# How a nanobody meets a RelE/ParE family toxin, one mutation at a time

The target is a type II toxin-antitoxin system RelE/ParE family toxin from Phyllobacteriaceae.

Target sequence: MAYRLIFAPLAERDLAEIEAFISVESPLAAQRMILRFEKAAMMLTERPYVGAPVLLPKRRGLRKWTVSPYVIFYRIADEELQIVRILHSARDIHRQLPTE

Starting nanobody, the binder: QVQLVESGGGLVQAGGSLRLSCAASESLFSFRVMGWFRQAPGPEREFVATISILSGYTYYRNSVKGRFTISRDNAKNTVYLQMNNMKPEDTAVYYCAASRLYFSTDPDRFQYWGQGTQVTVSS

Here is the predicted structure of the unmutated complex.
Amino acid sequence: MAYRLIFAPLAERDLAEIEAFISVESPLAAQRMILRFEKAAMMLTERPYVGAPVLLPKRRGLRKWTVSPYVIFYRIADEELQIVRILHSARDIHRQLPTE
Amino acid sequence: QVQLVESGGGLVQAGGSLRLSCAASESLFSFRVMGWFRQAPGPEREFVATISILSGYTYYRNSVKGRFTISRDNAKNTVYLQMNNMKPEDTAVYYCAASRLYFSTDPDRFQYWGQGTQVTVSS
Repeated sequence: MAYRLIFAPLAERDLAEIEAFISVESPLAAQRMILRFEKAAMMLTERPYVGAPVLLPKRRGLRKWTVSPYVIFYRIADEELQIVRILHSARDIHRQLPTE
Repeated sequence: QVQLVESGGGLVQAGGSLRLSCAASESLFSFRVMGWFRQAPGPEREFVATISILSGYTYYRNSVKGRFTISRDNAKNTVYLQMNNMKPEDTAVYYCAASRLYFSTDPDRFQYWGQGTQVTVSS
């Protein structure tokens, strides 16, 4: 069974912010970065357990996958692969990840 | 207004082939994703195939992998679904859809829809 690919509203905002940020310097580089996220998300629908578990309190079932310099945070539920956040690896993930 | 017009549906015997076309009223590059969904009798449209417009990456429902191919012709603003080795369970109304949002297989993330074309596979 293929997982349905779902982006949470916060993840959509993350994508828009990343695209806008990179586009200031290079719209082409921004497009390439977004395509790297799409490729990773498609791969995760096929191999959902390859990402590492997030080892933080109150983040049950959350996993991560790096698309340098960003990290995709995602969850597997009910035939869905849910992209929860996409954050720069240097950011304080304690403050940026939603709690359950 | 964005318009998507499907063609190519019809009746086919099991094991046969059909090719669906979806002509867009504007450049395909105005979208991030285009794809095909289908609805058998029942409440929900199910994902069949999508193509990312910029990358050309394609994604398929598992039950159609190896049998169906999504492709496009940017000069004609047209997306295609080649359906081979068709089965009775492929019988449905097929819809072309397009989205300006980031990639997804969720029909709720597609803003633009064609009218639908009936595909019937007889056994």

Every structure and binding outcome below is a computer prediction drawn from modelled complexes of the two proteins, not a laboratory measurement. Residues are numbered sequentially along each chain shown.

## CDR3 and CDR2 around Met42

The first design puts isoleucine in place of Phe103, in the binder's CDR3. In the starting design, the phenylalanine ring lies against the target's Leu5, Glu38 and Met42. The mutation is expected to hurt binding, so the starting design remains the current lead. The model doesn't settle on a reliable placement for the new side chain, so there are no contacts to explain the result. Isoleucine is still greasy but smaller and has no ring, which may leave this contact less well filled.

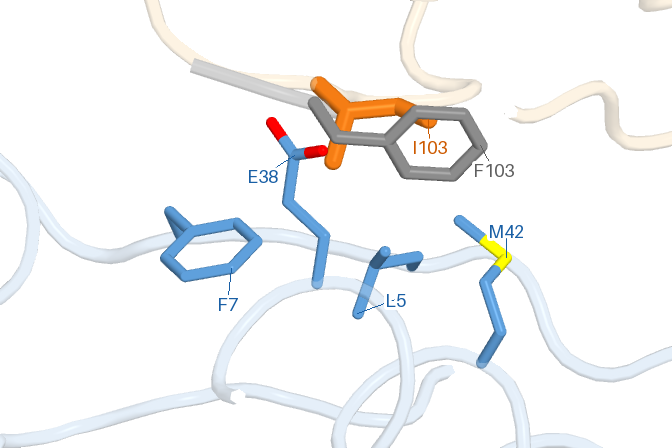
Isoleucine (orange) in place of the binder's Phe103 (gray), near the target's Leu5, Phe7, Glu38 and Met42 (blue). These views use one predicted model apiece and draw its polar contacts as dashes; the description keeps to bonds found in a majority of the models.

Next comes glutamine in place of Tyr57, in CDR2. The tyrosine hydrogen-bonds to the target's Lys39 and rests on both Lys39 and Met42. This design is also predicted to bind worse than the current lead, which stays as it was. Again the modelled placement is too uncertain to read. Glutamine can still hydrogen-bond, but it has no aromatic ring to cover Met42, and that is a likely cost.

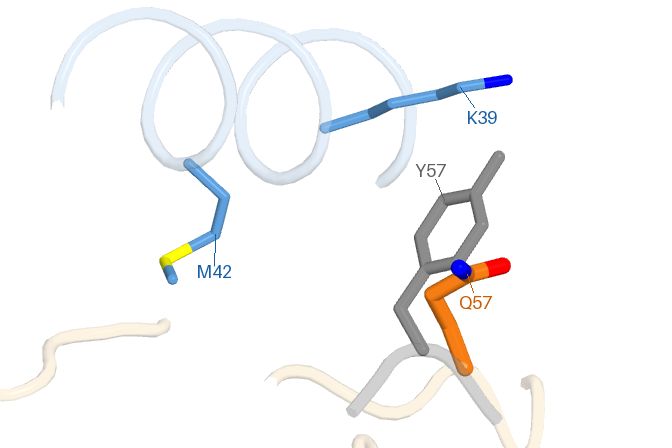
Glutamine in place of the binder's Tyr57, with the target's Lys39 and Met42.

## The charged contacts at Glu19 and Arg4

In CDR1, the next design has lysine in place of Arg32. The arginine forms a salt bridge with the target's Glu19. This mutation is expected to help, and the design becomes the current lead. Lysine is also positively charged, and it keeps the salt bridge. Around it, Leu54 now touches the target's Glu19 and Ile34, and Ser55 hydrogen-bonds to Glu38. In exchange, Tyr59 loses a hydrogen bond to Thr45, Lys65 loses a salt bridge with Glu46, and Phe103 no longer touches Glu38. Since the bridge was there before, the gain may come from this rearrangement.

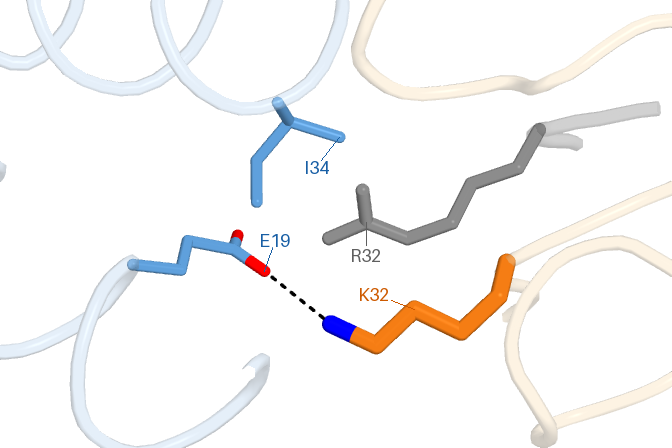
Lysine in place of the binder's Arg32, with the target's Glu19 and Ile34.

Tyrosine in place of Asp106 tests another charged position, this time in CDR3. In the current lead, the aspartate forms a salt bridge with the target's Arg4. Predicted binding gets worse, and the lead is unchanged. The tyrosine does lie against Arg4 and Ile6, but it carries no negative charge to pair with the arginine. Surface contact alone probably doesn't make up for that.

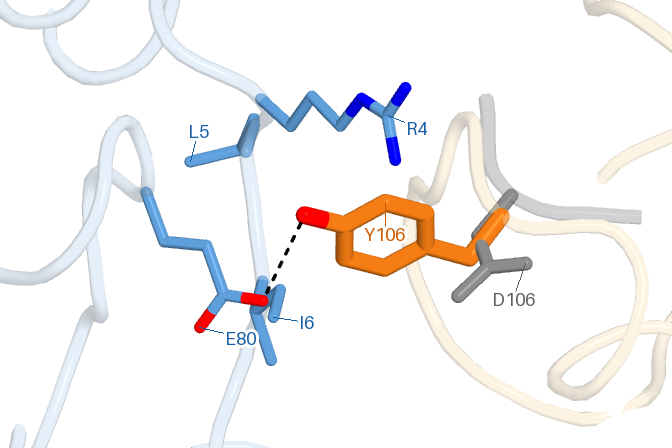
Tyrosine in place of the binder's Asp106, with the target's Arg4, Leu5, Ile6 and Glu80.

Back in CDR1, the following design has tyrosine in place of Lys32, the residue now bridged to the target's Glu19. The model expects it to hurt badly, so Lys32 stays. No dependable position emerges for the tyrosine. The likely reason is simple: it is uncharged and can't replace the salt bridge.

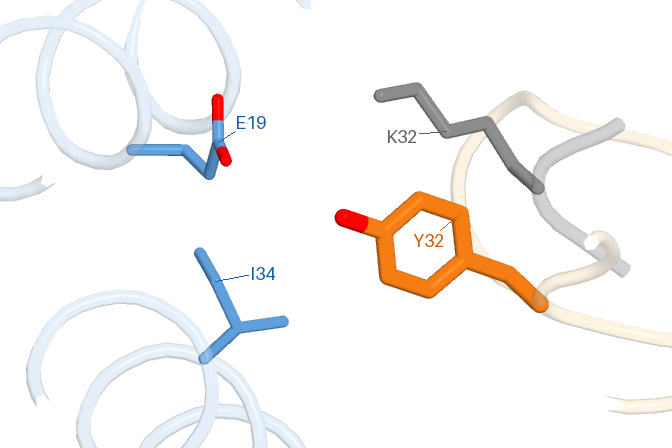
Tyrosine in place of the binder's Lys32, with the target's Glu19 and Ile34.

## CDR2 along the Leu35 helix

Asparagine in place of Tyr57 returns to a position already probed. In the current lead, this tyrosine spreads over the target's Leu35, Glu38, Lys39 and Met42. Binding is predicted to drop sharply, and the lead holds. Asparagine reaches only Met42. Phe103 gains contacts with Phe7 and Glu38, but Leu54 loses Glu19, Ser55 loses Leu35 and Tyr102 loses Glu12. A short polar side chain probably covers too little of this surface.

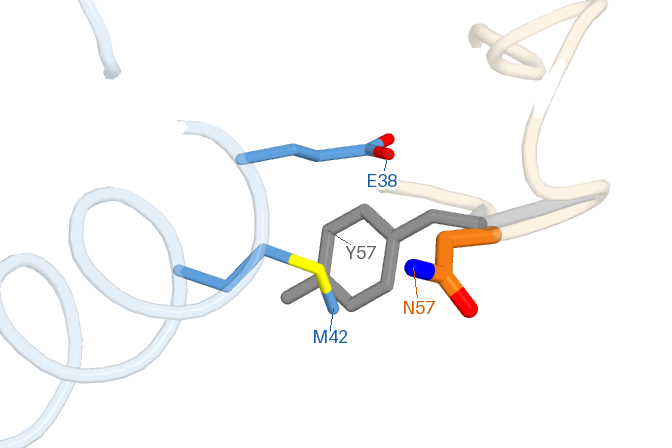
Asparagine in place of the binder's Tyr57, with the target's Glu38 and Met42.

Two positions earlier, the next design has tryptophan in place of Ser55. The serine sits against the target's Leu35 and hydrogen-bonds to Glu38. A large loss is expected, so the serine is kept. The model can't place the tryptophan with confidence. Its bulk is the likely problem where a very small residue sits so close to the helix.

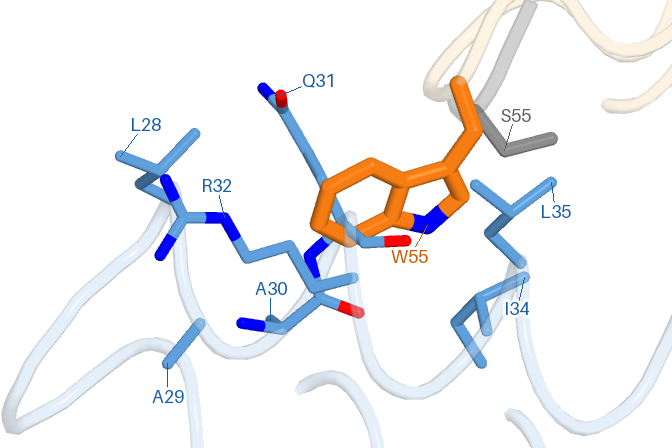
Tryptophan in place of the binder's Ser55, laid onto the earlier pose, near the target's Gln31, Ile34 and Leu35.

Methionine in place of Leu54 is a milder exchange, one greasy side chain for another. The leucine touches the target's Glu19, Gln31 and Ile34. Even so, the mutation is expected to hurt, and the current lead doesn't change. Methionine touches the same three residues, so the contacts don't explain the loss. One possibility is that its more flexible chain is costlier to hold in place.

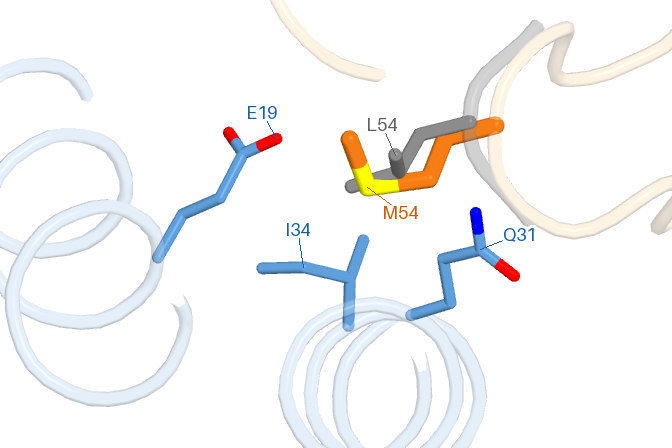
Methionine in place of the binder's Leu54, with the target's Glu19, Gln31 and Ile34.

At position 57 once more, leucine replaces the tyrosine that covers the target's Leu35, Glu38, Lys39 and Met42. This too is predicted to be far worse, and the tyrosine remains. Leucine keeps Lys39 and Met42 but loses Leu35 and Glu38. Nearby, Tyr59 and Lys65 pick up new contacts, while Leu54 loses Glu19 and Ile34, and Leu101 loses Glu12. Greasiness alone seems not to be enough here; the larger aromatic side chain probably matters.

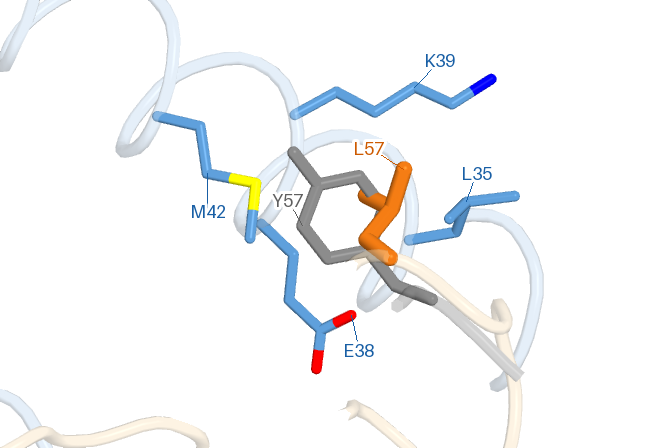
Leucine in place of the binder's Tyr57, with the target's Leu35, Glu38, Lys39 and Met42.

## Charge and size near Glu12 and Glu19

Arginine in place of Phe103 brings a positive charge to a position where the phenylalanine touches the target's Leu5 and Met42. It is expected to hurt, leaving the lead as it was. The arginine does find partners, with salt bridges to Glu12 and Glu38. But Lys32 switches its own salt bridge from Glu19 to Glu12, and Tyr102 loses a backbone hydrogen bond to Glu12. The new charge pairs may come at the expense of contacts that already worked.

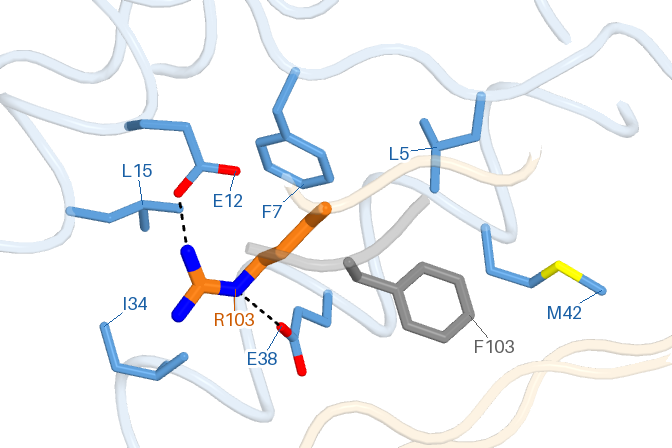
Arginine in place of the binder's Phe103, with the target's Leu5, Phe7, Glu12, Glu38 and Met42.

Arginine in place of Leu54 poses a similar question in CDR2, where the leucine rests on the target's Glu19, Gln31 and Ile34. This design is also predicted to be worse, and Leu54 stays. The arginine gains a salt bridge with Glu19 but gives up Gln31 and Ile34. Lys32 already pairs with Glu19, so a second positive charge may add little.

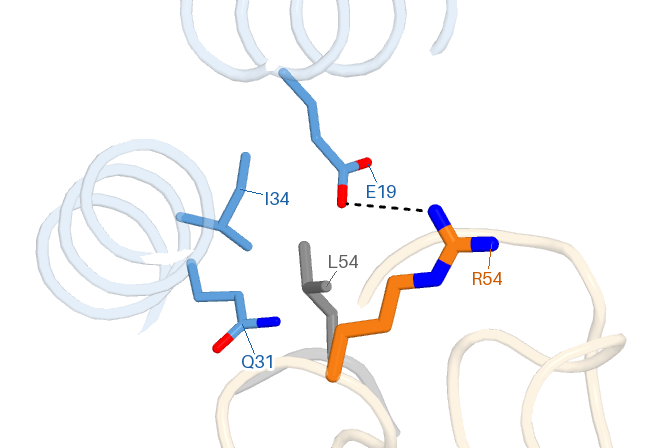
Arginine in place of the binder's Leu54, with the target's Glu19, Gln31 and Ile34.

In CDR3, glycine in place of Leu101 removes a side chain that touches the target's Glu12. The model expects weaker binding, and the current lead stands. Glycine makes only marginal contact with Glu12, though Phe103 regains Glu38. Losing the side chain, and perhaps making the loop more flexible, may account for the drop.

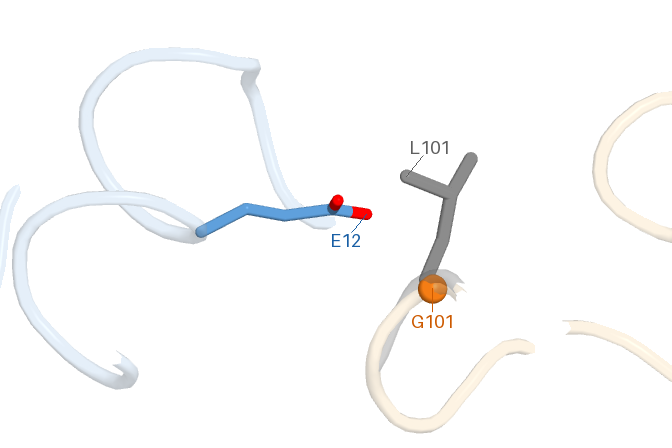
Glycine in place of the binder's Leu101, with the target's Glu12.

Asparagine in place of Ser55 is a smaller step than tryptophan at the position that touches the target's Leu35 and hydrogen-bonds to Glu38. It is nonetheless expected to hurt greatly, and the serine is retained. No trustworthy placement comes out of the model. Asparagine is polar like serine but larger, which again suggests that space is tight.

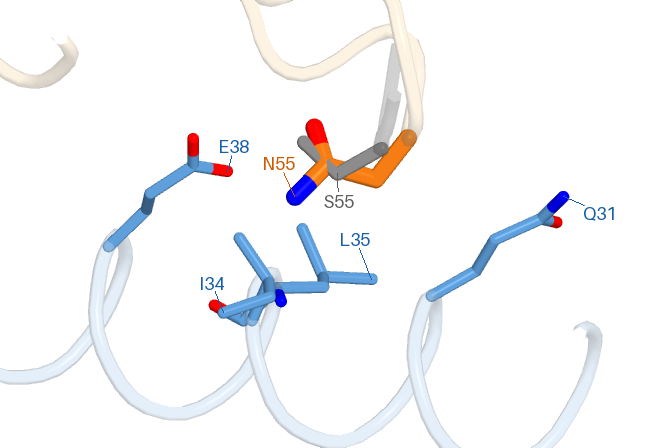
Asparagine in place of the binder's Ser55, laid onto the earlier pose, with the target's Gln31, Ile34, Leu35 and Glu38.

## CDR3 and CDR1 in the Lys32 background

Isoleucine in place of Phe103 appears again, now with Lys32 rather than Arg32 in the binder. The phenylalanine touches the target's Leu5 and Met42. This time the mutation is expected to help, and the design becomes the current lead. Isoleucine rests on Glu38 and Met42, Tyr59 gains a hydrogen bond to Glu46, and Tyr102 reaches Phe7. The compact greasy side chain seems to suit the rearranged interface, although the contacts don't show exactly why the background matters.

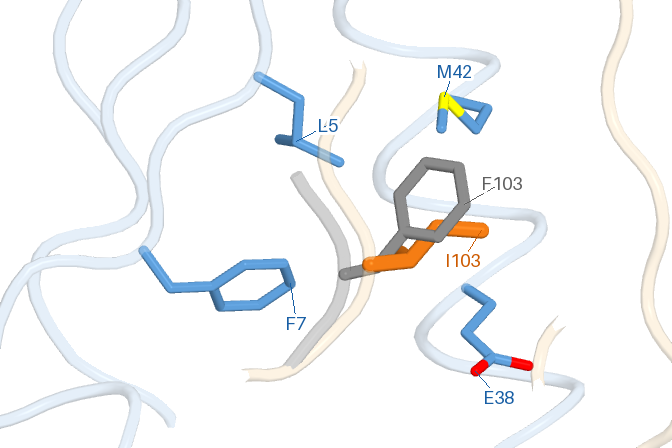
Isoleucine in place of the binder's Phe103, with the target's Leu5, Phe7, Glu38 and Met42.

Lysine in place of Arg109 makes the same kind of exchange as the one at position 32. Arg109 forms a salt bridge with the target's Glu12, hydrogen-bonds to the backbone of Phe7 and touches Ile6. Here the predicted loss is large, and the arginine stays. The lysine has no clear modelled position. It keeps the charge but has fewer hydrogen-bonding groups, so it probably can't do all of arginine's jobs at once.

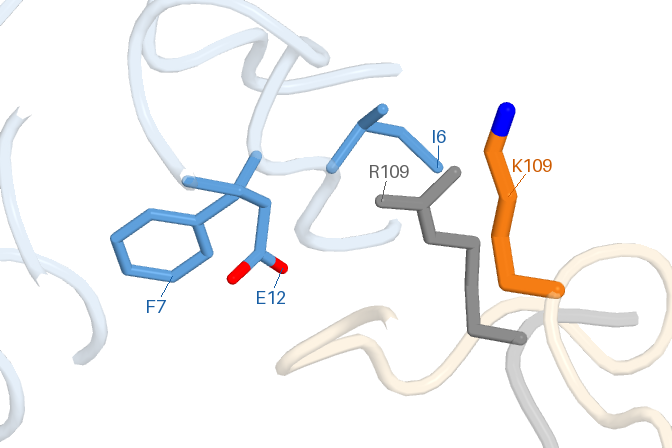
Lysine in place of the binder's Arg109, with the target's Ile6, Phe7 and Glu12.

Alanine in place of Val33 changes a CDR1 residue with no steady contact to the target. It is expected to help, and this design takes over as the current lead. Alanine makes no steady contact either. Elsewhere, Tyr59 now touches Glu46, while Thr105 hydrogen-bonds to the backbone of Leu5 and touches Met42. The smaller side chain may let the binder adjust slightly, but the contacts don't show how.

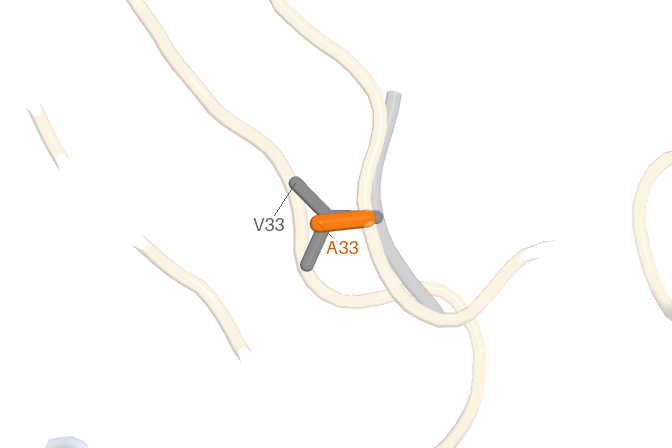
Alanine in place of the binder's Val33, with no target residue close enough to be drawn.

Finally, asparagine in place of Ile103 tests a polar side chain where isoleucine rests on the target's Glu38 and Met42. Binding is predicted to be much worse, so Ile103 is kept. Asparagine makes only slight contact with Phe7 and Glu38. Tyr59 loses Glu46 and Tyr102 loses Phe7, despite a few new contacts elsewhere. A polar group is probably a poor match for Met42.

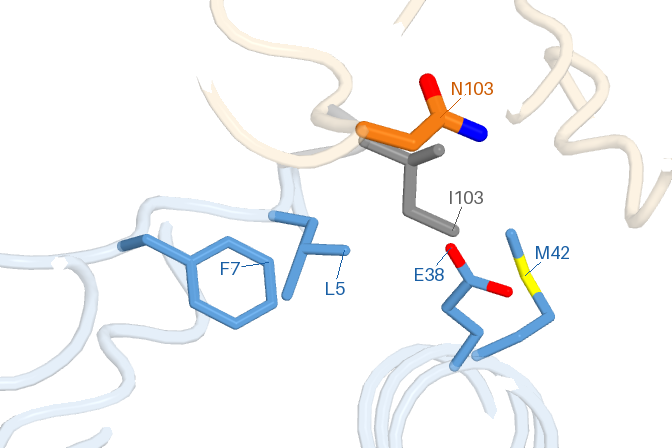
Asparagine in place of the binder's Ile103, with the target's Leu5, Phe7, Glu38 and Met42.

The overall best design is therefore the starting nanobody with Lys32, Ala33 and Ile103. It is predicted to bind far better than the start.

Final nanobody: QVQLVESGGGLVQAGGSLRLSCAASESLFSFKAMGWFRQAPGPEREFVATISILSGYTYYRNSVKGRFTISRDNAKNTVYLQMNNMKPEDTAVYYCAASRLYISTDPDRFQYWGQGTQVTVSS

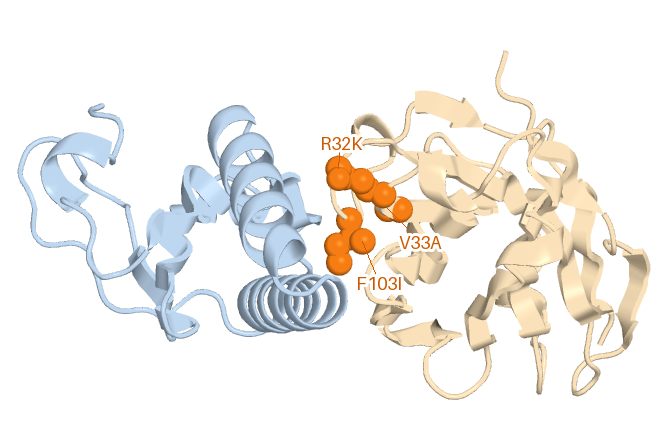
The whole final complex, with the target in pale blue, the binder in pale orange and the side chains that differ from the start as orange spheres.

## What this target wants from a binder

The predictions favor a binder that matches charge at the edges and fills the greasy middle with side chains of the right size. Position 32 needs a positive charge for the target's Glu19, and lysine is preferred over arginine. Position 109 also faces an acid, Glu12, but there arginine is favored over lysine. Asp106 appears useful for its pairing with Arg4, though only tyrosine was tried in its place.

In CDR2, Tyr57 looks hard to replace: glutamine, asparagine and leucine are all expected to hurt. Ser55 should stay small, and Leu54 is favored over both methionine and arginine. In CDR3, Leu101 is better than glycine, and position 103 favors a greasy side chain over arginine or asparagine. Isoleucine is preferred there only once Lys32 is present, so its benefit depends on context. Alanine at position 33 is expected to help without touching the target, for reasons that remain unclear.

Tyr102 has the most extensive modelled contacts in the final design, including Leu15, Ala16 and Ile34, but no replacement was tested. What to avoid is bulk at position 55, lost charge at position 32, and new charges that displace greasy contacts.